# Tuning a nanobody against NrdH-redoxin

The starting design was a 124-residue nanobody (VHH), modelled with its CDR3 loop and one framework face against NrdH-redoxin from Bacillales.

Target sequence: MKPSVKIYTISTCSDCHQAKRYFKEHQIDFIEYNCEDNPEYAEEVLRLTGMQTVPTIVIDDQVFVGFADNFKEITALLG

Starting nanobody: QVQLVESGGGLVQAGDSLRVSCAGSGFISSFDYIGWFRQAPGKEREFVASINRGGITFYADSVRGRFTISRDNAESMMYLQMNSLKPEDTAVYYCAAWDLIPRPSGTVTLKFYWGQGTQVTVSS

All structures and substitution effects here came from computational prediction, and none was measured. Residues are numbered sequentially along each chain, without an antibody numbering scheme.

In CDR3, G106 made backbone-to-backbone hydrogen bonds with target S14 and D15, V108 with target V54, and L110 with target Q52. Framework residues F37 and F47 rested on the target helix bearing P39, E40 and E43, while binder E44 and R45 formed salt bridges with target R47 and E43, respectively.

## Round 1: L110F

Binder L110, which lay against target I10 and Q52, became phenylalanine. Predicted affinity rose, and the variant became the current lead. The ring kept those contacts and reached target C35 and A42, the latter at the expense of binder F112. It probably filled this largely nonpolar patch more fully.

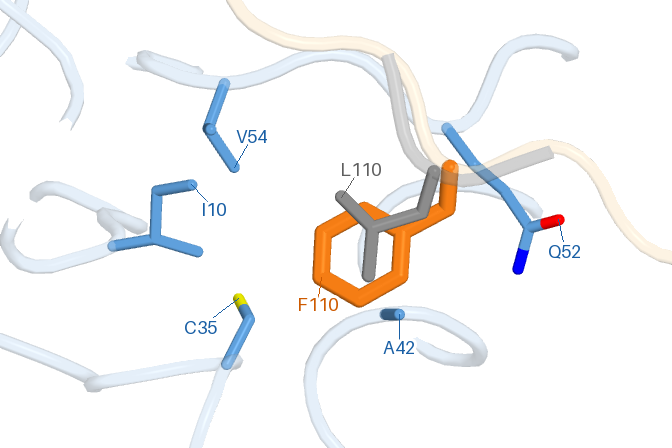
L110F, with the old side chain in gray, the new one in orange, and target I10, C35, A42, Q52 and V54 in blue. Dashes in these pictures mark polar contacts in a single prediction; the text follows the consensus of the predictions, so the two can differ.

## Round 2: Y33W, F58L, T109L and F112L

Before these substitutions, binder Y33 grazed target E36, F58 rested on target D37 and N38, T109 hydrogen-bonded to target T53, and F112 touched target Q52. The combination was predicted to be severely damaging. L58 lost steady contact, L109 traded the hydrogen bond for packing on target Q52, and W33 and L112 made only glancing contact. The framework salt bridges also vanished. No single substitution could be blamed.

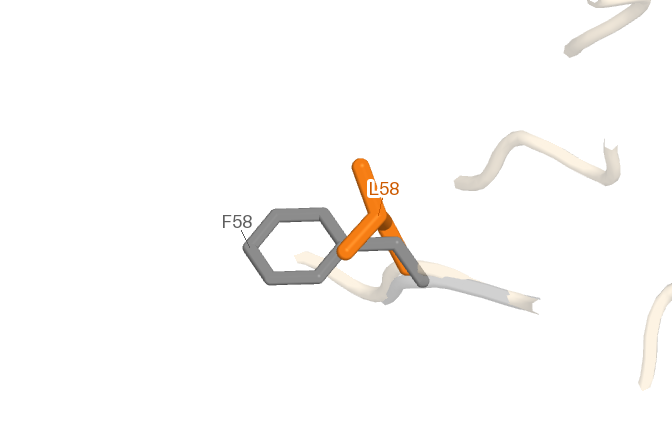
F58L, with the old binder laid onto the new pose and no target residue near enough to draw.

## Round 3: T107H

Histidine replaced CDR3 residue T107, which sat among target D15, T53, V54 and P55. The variant was predicted to bind worse. H107 hydrogen-bonded to target D15 and reached G66 but left V54, suggesting that a polar ring fitted awkwardly despite the new bond.

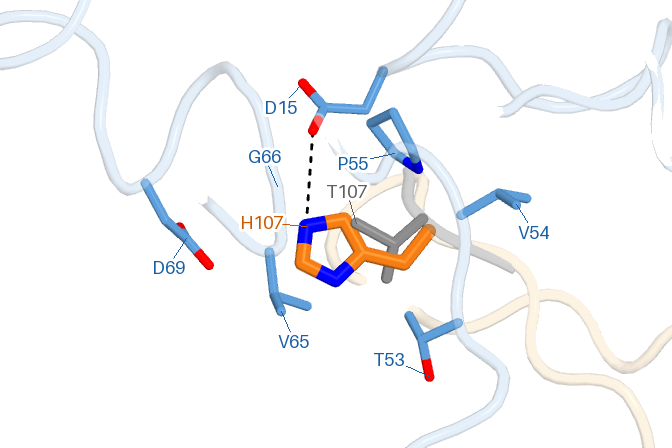
T107H among target D15, T53, V54, P55 and G66.

## Round 4: F58Q

In CDR2, F58 lay against target D37 and N38 and was changed to glutamine. Predicted affinity decreased. Q58 hydrogen-bonded to the backbone of target E36, which in this setting apparently did not repay the lost aromatic packing.

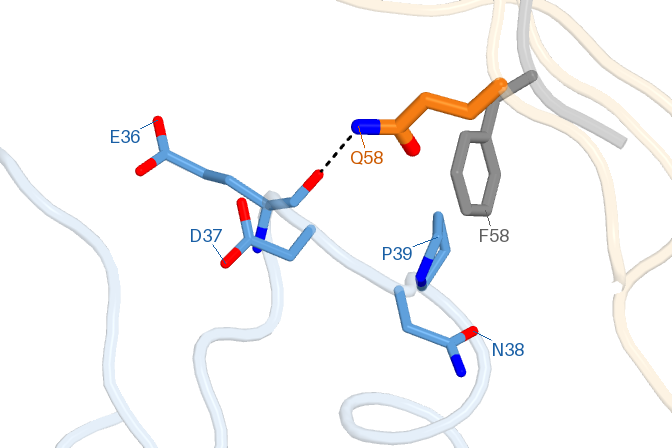
F58Q beside target E36, D37, N38 and P39.

## Round 5: G106D

Binder G106, whose backbone bonded to target S14 and D15, became aspartate. The substitution was predicted to be damaging. D106 packed against both residues but lost the hydrogen bond to S14. A side chain may have constrained the loop, and an acid beside target D15 may have added repulsion.

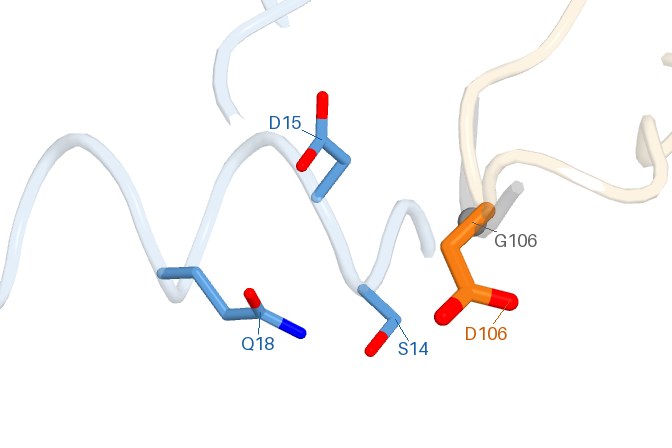
G106D near target S14, D15 and Q18.

## Round 6: V108I

Binder V108 touched target I10 and C13 and bonded to the backbone of target V54. With isoleucine there, predicted affinity fell. The local contacts were unchanged and did not explain the result, although binder E46 now lay near the like-charged target E40.

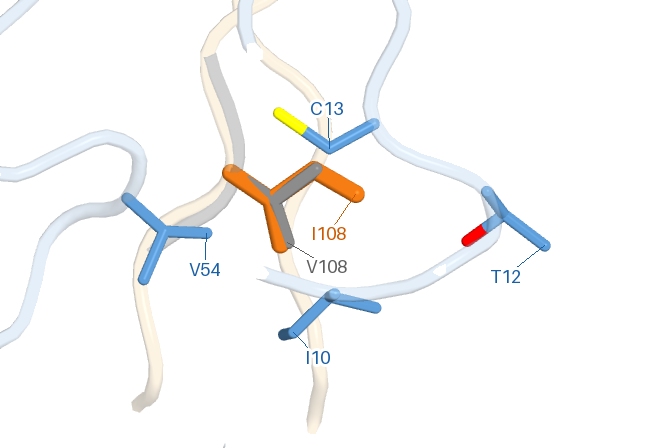
V108I with target I10, T12, C13 and V54.

## Round 7: T107L

Leucine took the place of binder T107 against target D15, T53, V54 and P55. It was predicted to be tolerated, with little change either way, and was not carried forward. L107 kept all but the V54 contact, and binder S105 gained a hydrogen bond to target D69, so gain and loss may have balanced.

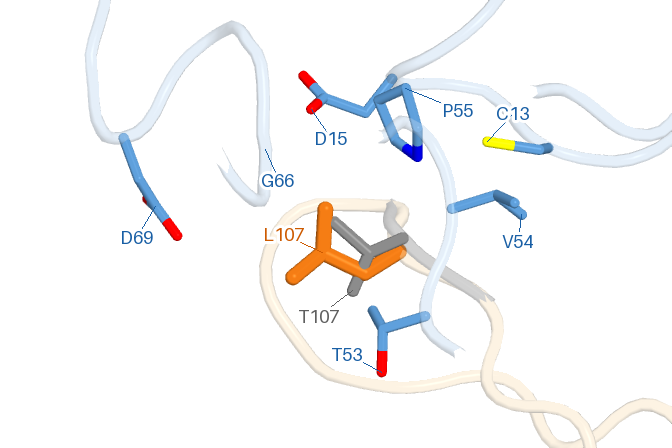
T107L alongside target D15, T53, V54, P55 and D69.

## Round 8: G106L

Binder G106, the backbone partner of target S14 and D15, was changed to leucine. Predicted affinity fell sharply. As with aspartate, the bond to S14 disappeared. Farther away, binder F37 left target E43 and binder F58 left target N38, suggesting that bulk here disturbed the wider fit.

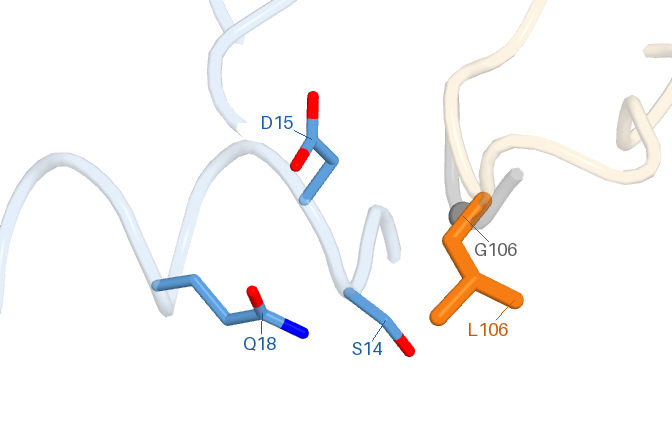
G106L next to target S14, D15 and Q18.

## Round 9: T107S

Serine removed a methyl group from binder T107, which contacted target D15, T53, V54 and P55. This design was predicted to bind worse. S107 only brushed those residues and target C13. Taken with histidine and leucine, this suggested that the position needed some aliphatic surface for packing.

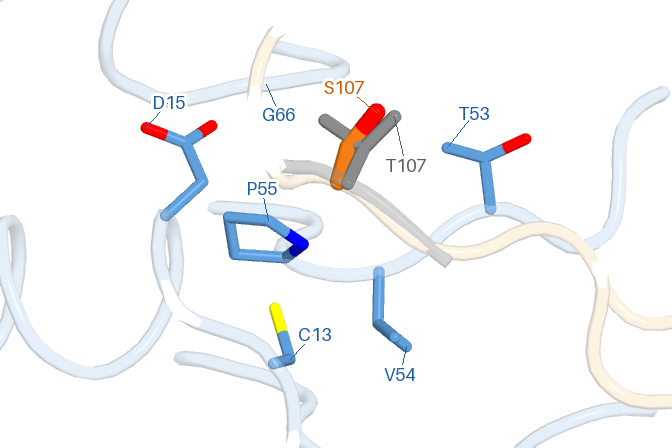
T107S among target C13, D15, T53, V54 and P55.

## Round 10: Y33Q

In CDR1, Y33 made only light contact with target E36 and was replaced by glutamine. Predicted affinity decreased greatly. Q33 found no stable partner, while binder F37 and E44 lost their contacts with target E43 and R47, respectively. The tyrosine may have helped position the binding face, a role its sparse contacts would not reveal.

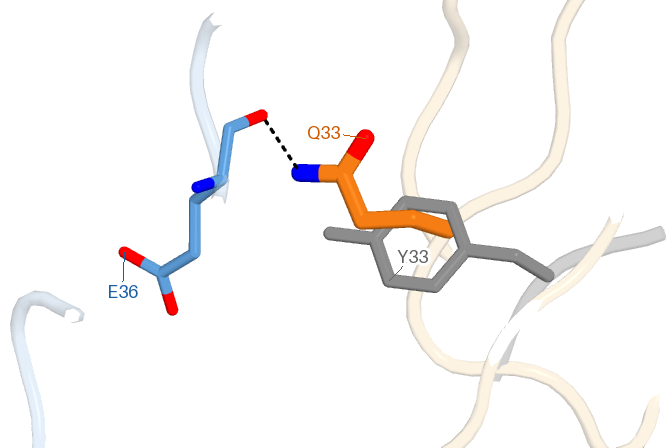
Y33Q with target E36.

## Round 11: F110V

Valine replaced binder F110, which covered target I10, C35, A42 and Q52. The substitution was predicted to be highly damaging. The nanobody could no longer be placed reliably, so new contacts could not be read. Valine was probably too short to reach the surface that leucine and phenylalanine both occupied.

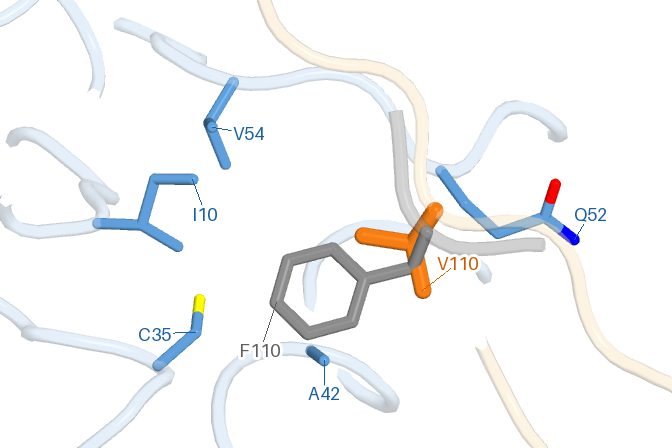
F110V with target I10, C35, A42, Q52 and V54.

## Round 12: F58L, S105I, G106D and F110V

In the current lead, F58 touched target D37 and N38, S105 skimmed target D15 and D69, G106 bonded to target S14 and D15, and F110 filled the patch around target I10. With all four replaced, the design was predicted to bind far worse, and its placement was uncertain. G106D and F110V had each lowered predicted affinity alone and plausibly contributed.

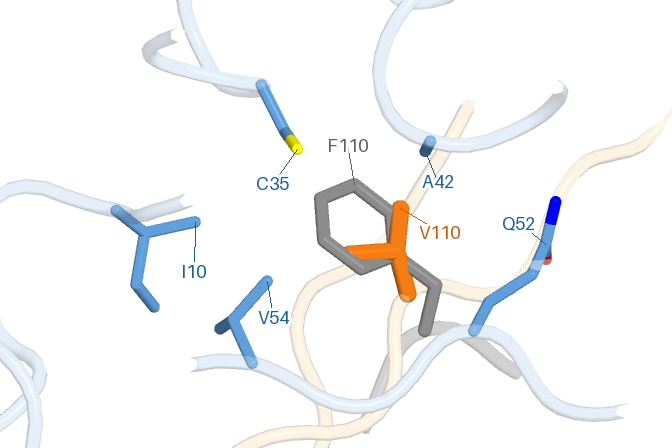
The F110V substitution of this combination, with target I10, C35, A42, Q52 and V54.

## Round 13: T109H

Binder T109, hydrogen-bonded to target T53, became histidine. The substitution was predicted to be advantageous and joined L110F in the current lead. H109 retained the bond to T53 and added one to the backbone of target Q52, while binder F110 reached target V54. The added bond was the likelier cause, since the V54 contact had also appeared in poorer variants.

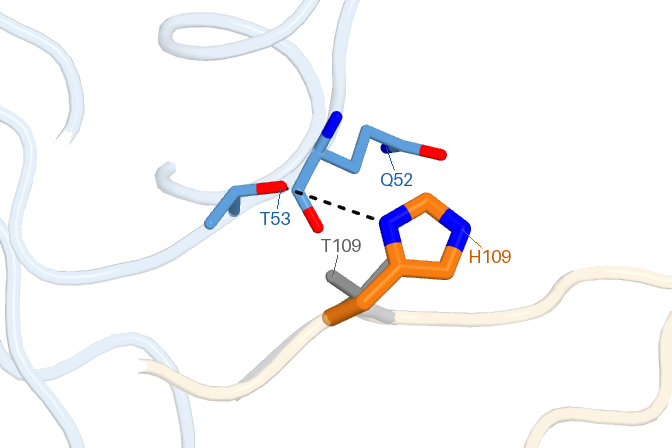
T109H beside target Q52 and T53.

## Round 14: I28L, F58Q, F110L and F112Y

CDR1 residue I28 had no consistent target contact. Binder F58 lay on target D37, N38 and P39, F110 on target I10, C35, A42, Q52 and V54, and F112 on target Q52. Predicted affinity increased with the four substitutions, and all were carried into the current lead.

L28 still lacked a partner, and Y112 stayed on target Q52. Q58 touched target D37 and bonded to the backbone of target E36, a residue to which binder Y33 now also hydrogen-bonded. L110 kept only target I10 and Q52, and binder V108 lost I10. Polar contacts around E36 may have outweighed the lost packing, but no substitution could be credited alone: F58Q and leucine at 110 had each been less favorable earlier.

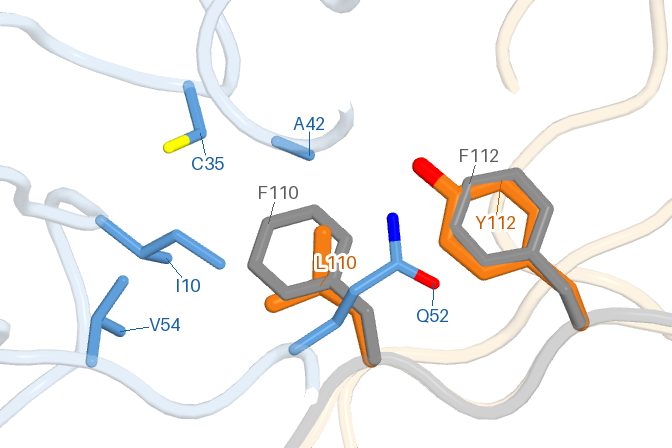
F110L and F112Y with target I10, C35, A42, Q52 and V54.

## Round 15: Y33E, T107P, V108R and Y112S

Binder Y33 bonded to target E36, T107 touched target D15 and P55, V108 met target C13 and V54, and Y112 rested on target Q52. Replacing them made predicted affinity fall steeply, leaving no dependable model of the complex. Repulsion from target E36, a proline-constrained loop and a large charged side chain in a nonpolar site were all possible causes.

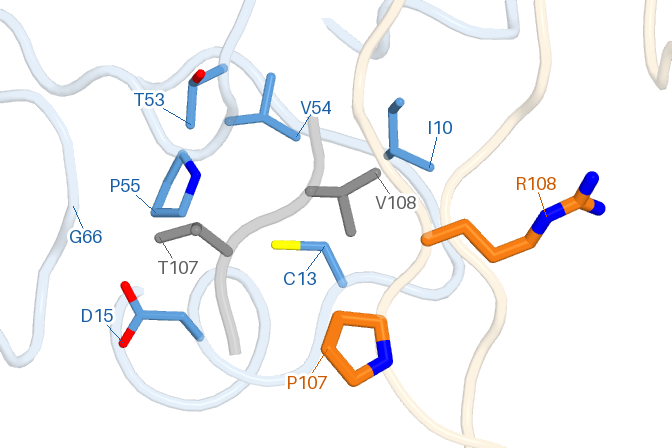
T107P and V108R, with the variant laid onto the earlier design's pose near target I10, C13, D15, V54 and P55.

## Round 16: Y33I, S50T, S105I and L110F

Here the substitutions fell on binder Y33, bonded to target E36; S50 in CDR2, grazing target P39; S105, brushing target D15 and D69; and L110, against target I10 and Q52. The variant was predicted to bind much worse.

T50 packed on target P39, I105 on target A68 and D69, and F110 regained its broad patch. However, I33 and Q58 made no bond to target E36, binder E44 left target R47, and binder R45 lost its salt bridge to target E43. The resemblance to round 10 made Y33I a suspect, though it was not tested alone.

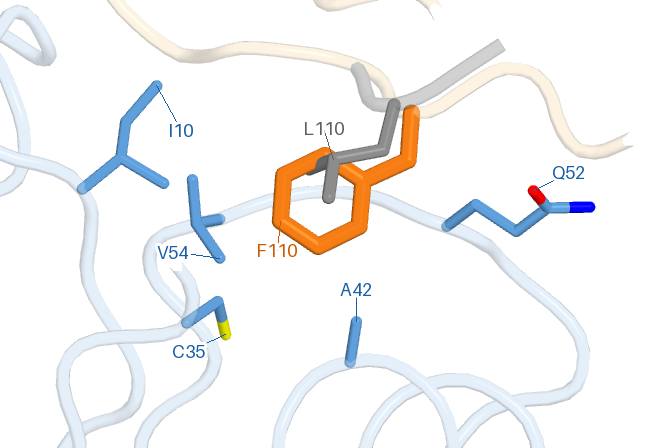
L110F within this combination, with target I10, C35, A42, Q52 and V54.

## The final design and what the target favored

The best design came from round 14 and was predicted to bind far better than the start. It carried I28L, F58Q, T109H and F112Y, with position 110 back at leucine.

Final nanobody: QVQLVESGGGLVQAGDSLRVSCAGSGFLSSFDYIGWFRQAPGKEREFVASINRGGITQYADSVRGRFTISRDNAESMMYLQMNSLKPEDTAVYYCAAWDLIPRPSGTVHLKYYWGQGTQVTVSS

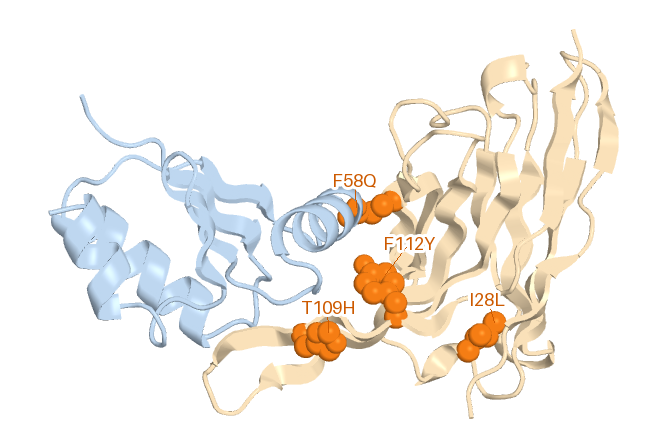
The whole final complex, with the target in pale blue, the binder in pale orange and the side chains that differ from the start as orange spheres.

The predictions favored a CDR3 whose backbone bonded to target S14, D15, Q52 and V54. Along that loop they preferred glycine at 106, threonine or leucine at 107, valine at 108 and a hydrogen-bonding histidine at 109. Binder position 110 needed a sizeable hydrophobic side chain, leucine or phenylalanine, and every lead kept an aromatic at 112.

Outside CDR3, they favored binder Y33 near target E36, F37 and F47 on the target helix, and E44 and R45 facing the opposite charges of target R47 and E43. The choice between phenylalanine and glutamine at binder position 58 appeared to depend on the accompanying substitutions. The predictions argued against replacing G106 or Y33, shrinking 107 to serine or 110 to valine, and adding packing at the cost of the contacts with target E36, E43 and R47.